Side-chain swaps in a minibinder against PHLOEM PROTEIN 2-LIKE A9-like

The target was PHLOEM PROTEIN 2-LIKE A9-like, a protein from the Solanaceae. Its site comprised a stretch of β-strands and neighbouring loops, rich in tryptophan and tyrosine, with scattered charged residues.

Target sequence: MDTNSHFEGNHESVGVENGFEIYPAALNIIWGKDARYWKLPEGKSPATLVQVSWLEVTGWCDKVEPGTTYDIKFEVKLTSDAFGFNELPIYFMAKYGKKNIWKKIYLTKDANADSDGLYLIPKNLTITTDKDIYDDNKLCFGLYEVWSGKWKGGLIIQKVLIQKMED

Starting binder, 82 residues: QSEEDEKELYKLLKKYKKRRKLLKAIYANGVNDPEAIQYKFSDGSDKLTDAEKAFFAEIESQLEDDDDDLTIDELFDFKFSQ

The two are predicted to dock like this:
Amino acid sequence: MDTNSHFEGNHESVGVENGFEIYPAALNIIWGKDARYWKLPEGKSPATLVQVSWLEVTGWCDKVEPGTTYDIKFEVKLTSDAFGFNELPIYFMAKYGKKNIWKKIYLTKDANADSDGLYLIPKNLTITTDKDIYDDNKLCFGLYEVWSGKWKGGLIIQKVLIQKMED
Amino acid sequence: QSEEDEKELYKLLKKYKKRRKLLKAIYANGVNDPEAIQYKFSDGSDKLTDAEKAFFAEIESQLEDDDDDLTIDELFDFKFSQ
């Protein structure tokens, strides 16, 4: 039986009035099963990045409606001892069918944290699903930093928000 | 997204796919130690033993050399696979 250190999420989503919430237990987290690199609590609790050189957190929602525009954001925080992000871009990427969207994010420069230090990333990025439903009907997304070779840590992932927008 | 950003994205996606291909090959060769793998892909490669360096070099030598002429849409792959 091959056992690797990657965390495979349960892919559950929580329906809310205007979309979905996806908690860390539903996400795929590279190295996420290894406490040297991630602290993954149970339930709806946040996931905390201890340190990695390969940052990759992905997921999908299969409950999106046809012909509908969605905003997708990671809700994150930085710990007081966070490191490696200040001058290093990370990338948000999402896909539905043949539609691809992405945004380069300088975490501390491109986000306006609220009073609790909470970041919503990316800003002003939407994707519109096709009017015909495909077999997999998956809105896929991810947060990536797998290129620099730099170690980074202190990222807290609270959840992913998928919000229906008016066209 | 500017043309400059799209060109940068293309390079990043090619590098990502190449790194995913290498990672898959590392797993296929029975290496499951996340510390050694992370150092292989990091600035900290001097933390690898000589045996580890030689093993990773052997795996890399077994990869296909053909270039990757995929488009950006074909490079957009969010699924990790072993």

All structures and binding effects described here were predicted by computation, and none was observed in an experiment. Each mutant was made by swapping binder residues in the running best, initially the starting design, and was compared with it.

The predicted effect of D5E+R19M was positive. In binder helix 1, Met19 traded arginine's hydrogen bond to the target Val146 backbone for packing against that residue, while staying on target Trp54, a patch plausibly suited to a nonpolar chain. Binder Glu5 still touched target Trp102. Neither swap was isolated, and both entered the running best.

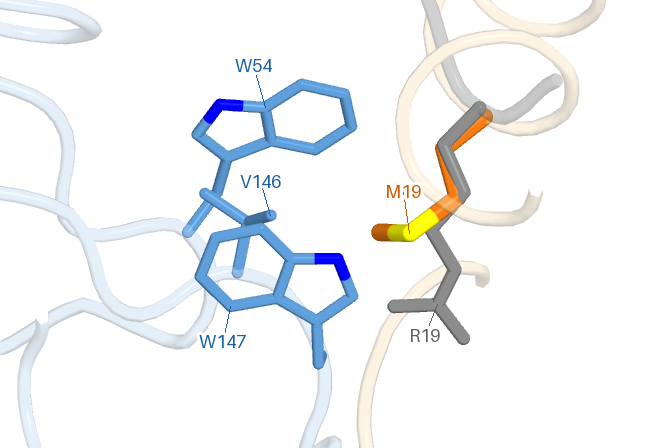
R19M beside target Trp54, Val146 and Trp147, with the old side chain gray, the new one orange and target residues blue. Only one of the repeated predictions is pictured each time, with dashes for its possible hydrogen bonds; a bond that most other predictions lack is treated as absent in the text.

E35I+F41N underperformed badly in silico and was dropped. In binder helix 2, Ile35 exchanged a salt bridge with target Arg36 for contact with Trp151, while Asn41 lost phenylalanine's packing against target Trp54. The binder also shifted, perhaps because that aromatic pairing had helped to seat the helix.

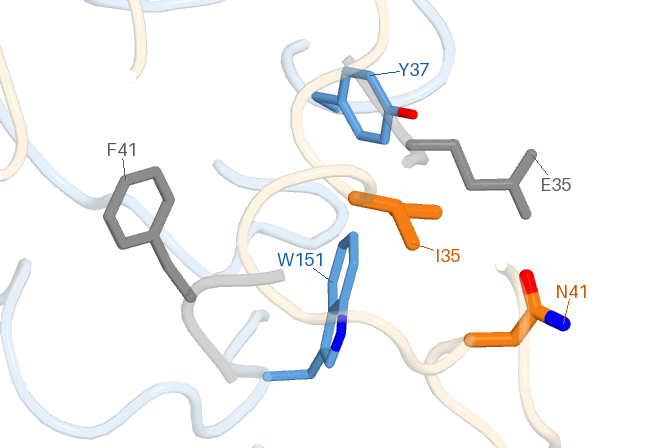
E35I+F41N near target Tyr37 and Trp151, with the old binder overlaid on the new pose.

L23M+P34Y was expected to reduce affinity and was not kept. Binder Met23 remained against target Trp54, and binder Tyr34 added target Asn4 to proline's partners, Ser5 and Trp31. These contacts did not explain the decline.

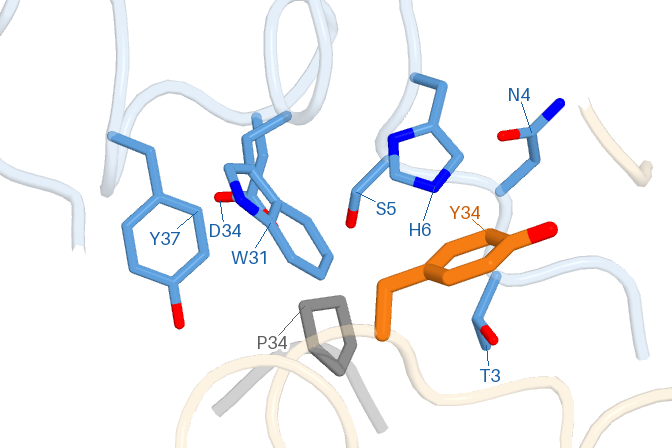
P34Y among target residues including Asn4, Ser5 and Trp31.

For F41T+F76V+F78V, the predicted effect was strongly negative, and the running best stood. Binder Thr41 still reached target Trp54. In helix 4, however, Val76 withdrew from target Met93, Ala94, Cys140 and Phe141, touching only Lys95 and Asn100, and binder Val78 had no stable partner. The smaller side chains probably covered too little nonpolar surface.

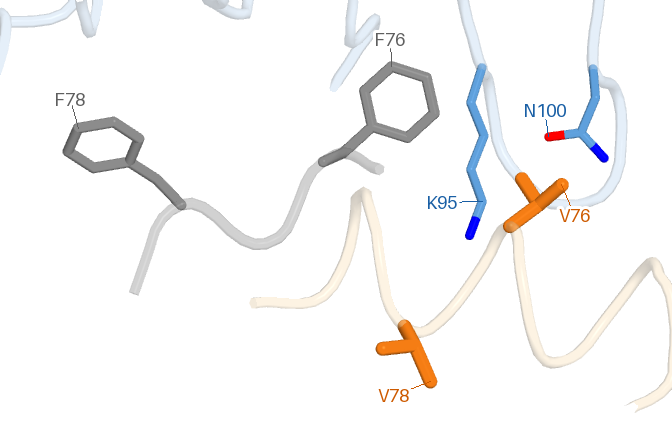
F76V+F78V with target Lys95 and Asn100, the old binder superimposed on the new pose.

E35K+F76D was expected to hurt considerably and was discarded. Reversing the charge at binder position 35 removed the salt bridge to target Arg36. Binder Asp76 left the patch around target Met93 and Phe141 and met only Asn100, consistent with the cost of burying a carboxylate against nonpolar groups.

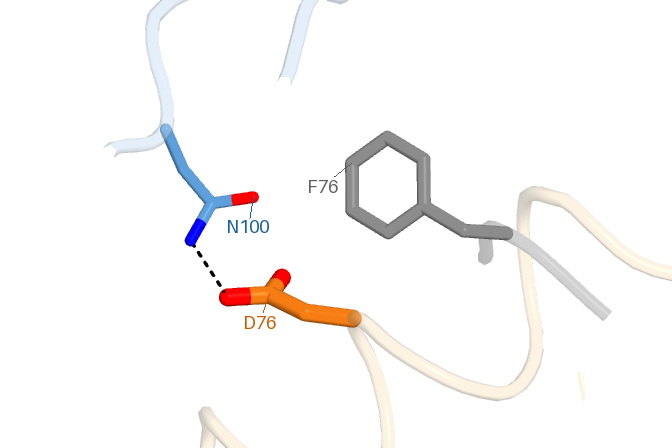
F76D beside target Asn100, with the old binder overlaid on the new pose.

K15F+F78W performed about level with the running best in silico and was not adopted. Binder Phe15 stayed against target Trp147 but lacked lysine's hydrogen bond to its backbone. Binder Trp78 lost the contacts around target His6 and Ile30, while nearby binder Lys79 reached target Met93 and Tyr144, possibly compensating.

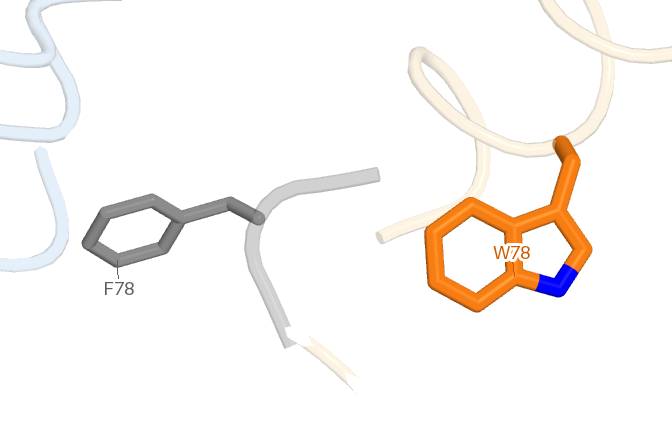
F78W, with the old binder overlaid on the new pose and no target residue near enough to draw.

A large reduction in affinity was expected from Q1V+Q38L, which was rejected. Binder Gln38 had hydrogen-bonded to target Trp31, Ser53 and the Trp54 backbone. Leucine, lacking the amide, merely rested against Trp31 and Trp54, and the binder moved. Binder Val1 also lost a hydrogen bond to the target Trp102 backbone, so either swap may have contributed.

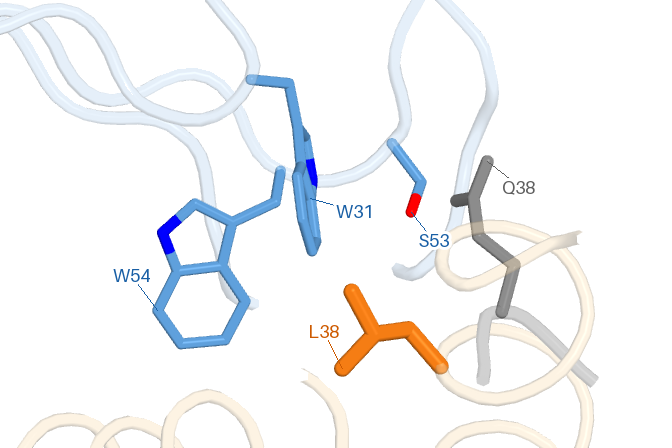
Q38L with target Trp31, Ser53 and Trp54, the old binder superimposed on the new pose.

The predicted effect of F78L+F80V was neutral, leaving the running best unchanged. Both binder phenylalanines had lain against target His6 and Ile30, and neither replacement held a lasting contact. In that arrangement, the end of helix 4 apparently contributed little.

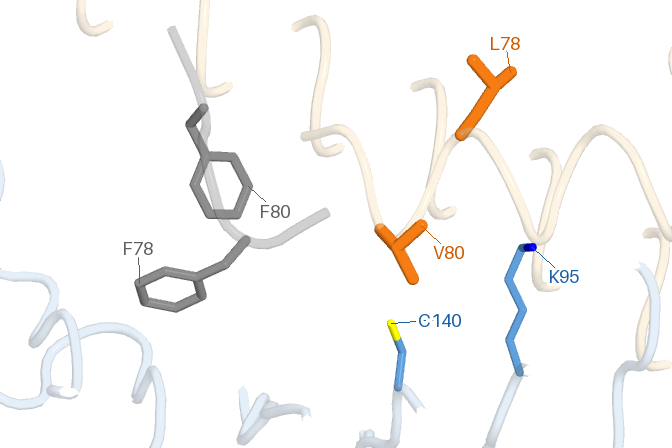
F78L+F80V with target Lys95 and Cys140, the old binder overlaid on the new pose.

L12M+M19H was expected neither to help nor to hurt and was set aside. Binder Met12 reproduced leucine's contacts with target Tyr91 and Trp147. Binder His19 stayed on target Trp54 and replaced packing against Val146 with a hydrogen bond to its backbone, suggesting that position 19 did not strictly require a nonpolar residue.

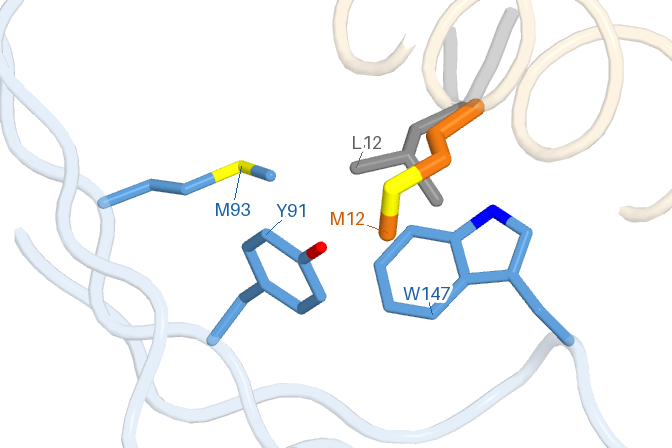
L12M beside target Tyr91, Met93 and Trp147.

In silico, L9W+Y16I+Q38I underperformed by a wide margin and went no further. Binder Trp9 spread onto target Tyr91 and Trp147, but binder Ile16 lost tyrosine's hydrogen bond to target Glu56. Binder Ile38 gave up the whole glutamine network and touched only target Trp54. As with Q38L, the binder shifted, suggesting that the amide helped fix its orientation.

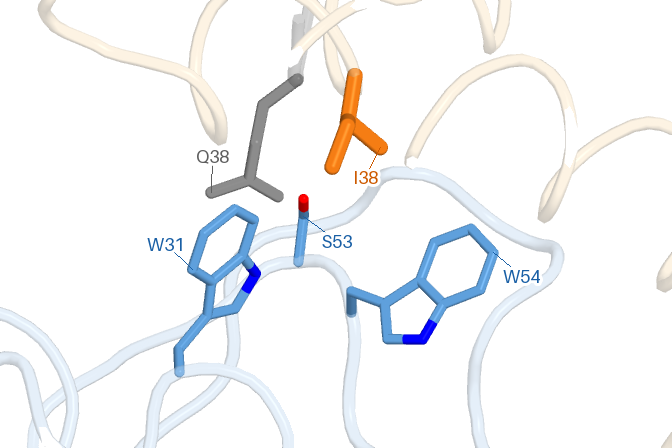
Q38I with target Trp31, Ser53 and Trp54, the old binder overlaid on the new pose.

L12F+K15E left predicted affinity about the same and was not retained. Binder Phe12 met target Tyr91 and Trp147 as leucine had, and its backbone kept the hydrogen bond to Trp147. Binder Glu15 still leaned on that tryptophan without lysine's hydrogen bond, which again appeared dispensable.

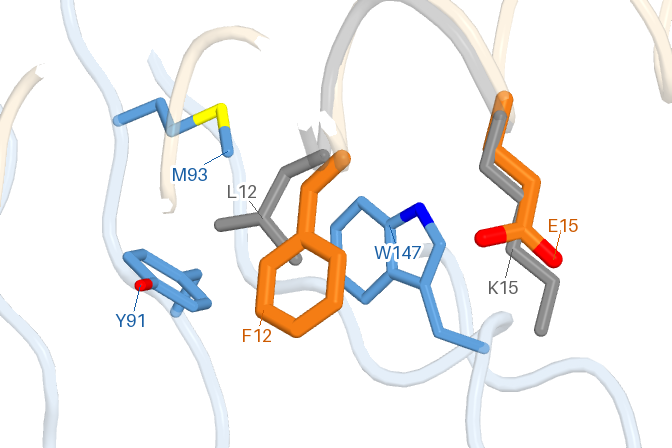
L12F+K15E near target Tyr91, Met93 and Trp147.

E8R+F78M+K79R had no clear predicted effect, so the running best remained. Binder Arg8 lost glutamate's salt bridge to target Lys104 and hydrogen bond to Tyr91, and binder Met78 was disengaged. Binder Arg79 exchanged a salt bridge with target Glu8 for contact with Met93 and a hydrogen bond to Tyr144. Gains and losses may have cancelled.

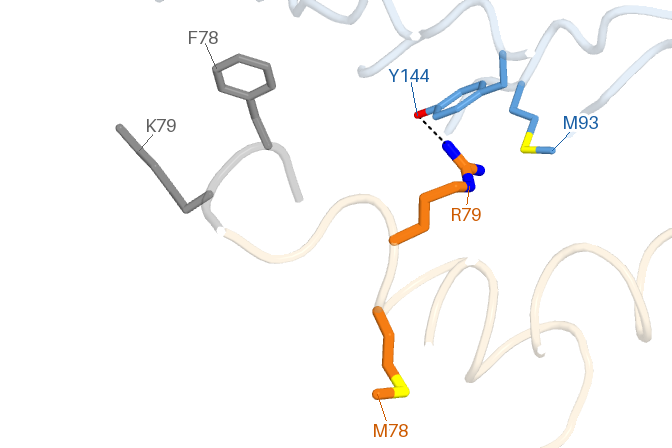
F78M+K79R with target Met93 and Tyr144, the old binder superimposed on the new pose.

N32H+G44D+K79L was expected to enhance affinity and became the running best. Binder Leu79 gave up the salt bridge to target Glu8 and settled against Met93 and Tyr144, a plausible match for an aliphatic chain. In the binder loops, Asp44 hydrogen-bonded to target Trp151 where glycine had no lasting partner, while His32, like asparagine, only grazed the target. Binder Asp33, Asp43 and Asp77 also gained salt bridges to target Arg36, Lys150 and Lys95, respectively. No single swap could be credited.

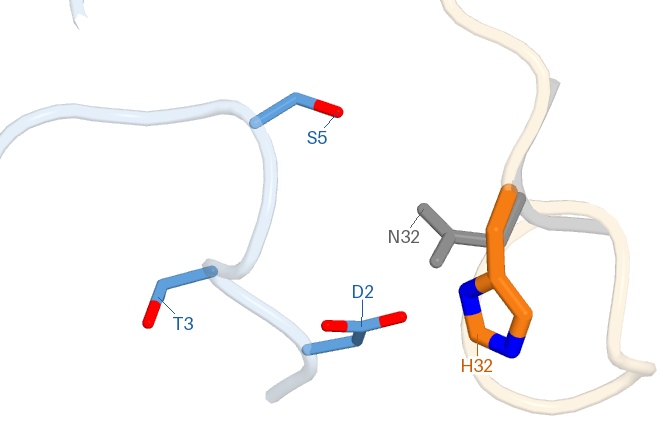
N32H near target Asp2, Thr3 and Ser5.

The predicted effect of L12F+Y16F+F41L was sharply negative, and the mutant was dropped. Binder Phe12 kept its contacts, as it had earlier, and binder Leu41 still met target Trp54, though without an aromatic ring. Binder Phe16 remained against target Glu56 but had no hydroxyl to bond with it. Covering that carboxylate without the hydrogen bond, or losing the ring at position 41, could have accounted for the result.

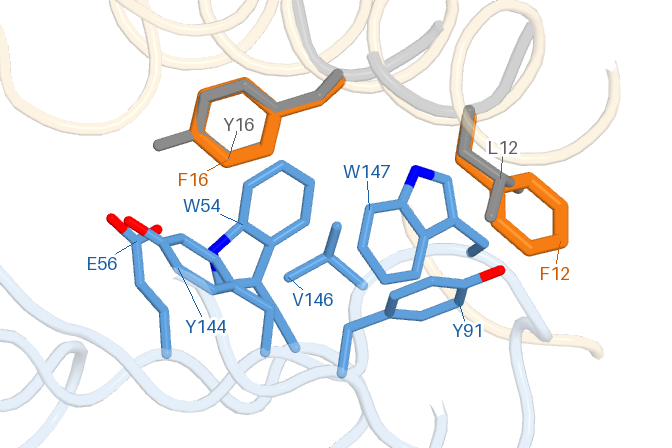
L12F+Y16F among target residues including Trp54, Glu56, Tyr91 and Trp147.

L23D+D44W underperformed in silico and was not carried forward. Binder Asp23 lost leucine's contact with target Trp54, whose ring probably suited a short, charged chain poorly. Binder Trp44 lay against target Trp151 in place of aspartate's hydrogen bond. The salt bridge from binder Arg20 to target Glu56 also disappeared.

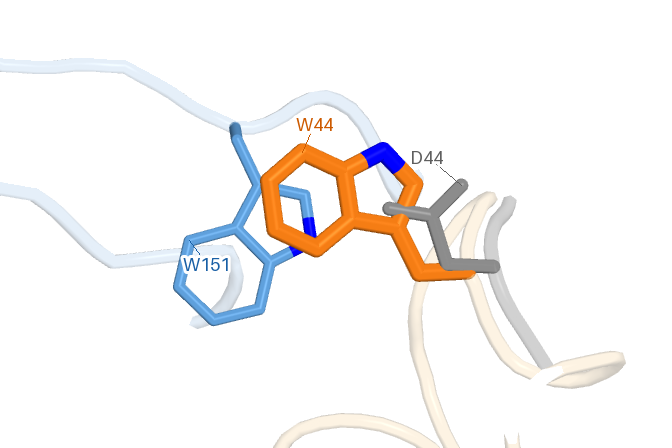
D44W beside target Trp151.

Little change in affinity was expected from Y27Q+H32N+E35L, which was not adopted. Binder Gln27 preserved the hydrogen bond to target His6, and position 32 lost only a glancing contact. Binder Leu35 gave up the salt bridge to target Arg36 but met Trp151, suggesting that the earlier declines with E35I and E35K owed more to their companion swaps.

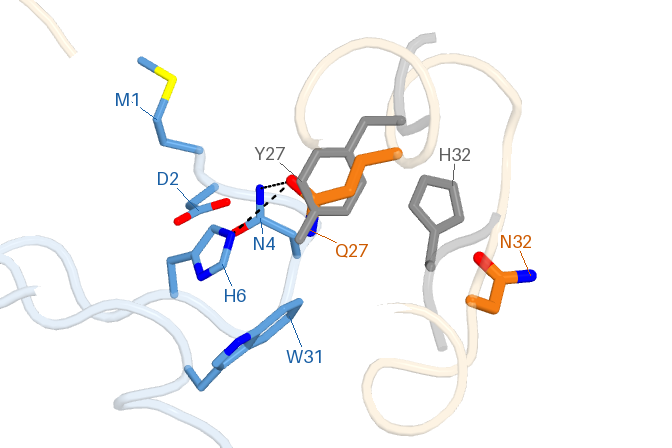
Y27Q+H32N near target residues including Asp2, Asn4, His6 and Trp31.

L9F+H32N roughly matched the running best in silico and did not replace it. Binder Phe9 added target Met93 to leucine's partners, Tyr91 and Trp102, while binder Asn32 only brushed target Thr3. Leucine seemed sufficient at position 9, and histidine again seemed unimportant at position 32.

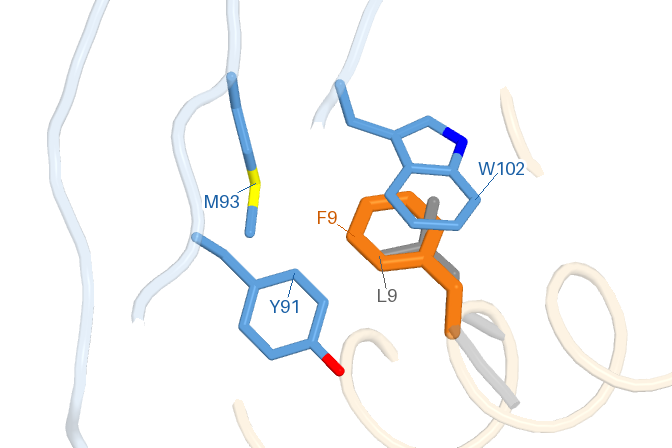
L9F with target Tyr91, Met93 and Trp102.

For R20K+P34A, the predicted effect was about neutral, and neither swap was kept. Binder Lys20 preserved arginine's salt bridge to target Glu56 and its contact with Trp54, as befitted another long, positive chain. Binder Ala34 retained target Trp31 but lost Ser5 and Tyr37, at little apparent cost.

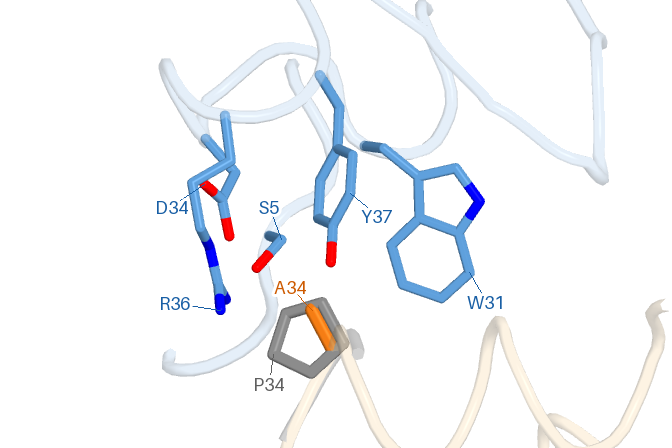
P34A near target residues including Ser5, Trp31 and Tyr37.

The best design overall carried D5E+R19M+N32H+G44D+K79L. It greatly outperformed the starting design in silico, and its interface was predicted with confidence.

Final sequence: QSEEEEKELYKLLKKYKKMRKLLKAIYANGVHDPEAIQYKFSDDSDKLTDAEKAFFAEIESQLEDDDDDLTIDELFDFLFSQ

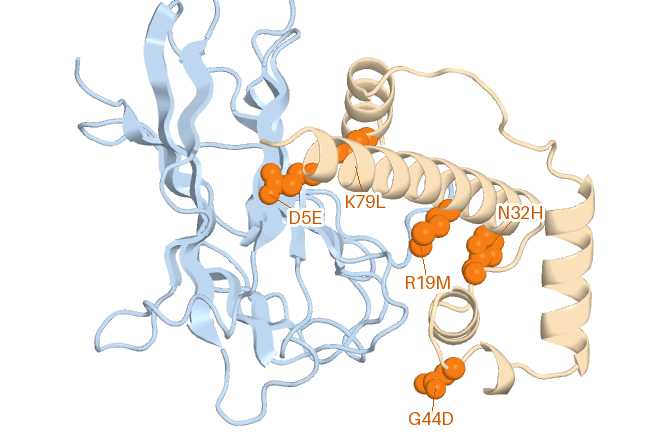
The final complex, with the target pale blue, the binder pale orange and side chains that differ from the start as orange spheres.

Taken together, the predictions favored a binder that covered the target's aromatic surface while satisfying the polar groups within it, although the swaps came in groups and individual roles remained inferences. The apparent polar anchors were binder Gln38, with its amide bonded to target Ser53 and the Trp54 backbone, and binder Tyr16, with its hydroxyl on target Glu56 beside a positive residue at binder position 20. Target Trp54 was best served by an aromatic ring at binder position 41 and a nonpolar chain at 23. The strand surface around target Met93 favored phenylalanine at binder position 76 and accommodated leucine at 79. Binder aspartates facing target Arg36, Lys95, Lys150 and Trp151 completed the preferred interface.

Binder positions 9, 12, 15, 32 and 78 tolerated the substitutions in the neutral mutants, and added bulk brought no evident gain. The predictions argued against aliphatic replacements for binder Gln38, removal of the Tyr16 hydroxyl, smaller side chains in place of Phe41 or Phe76, and carboxylates at positions 23 and 76, where the binder faced largely nonpolar surface.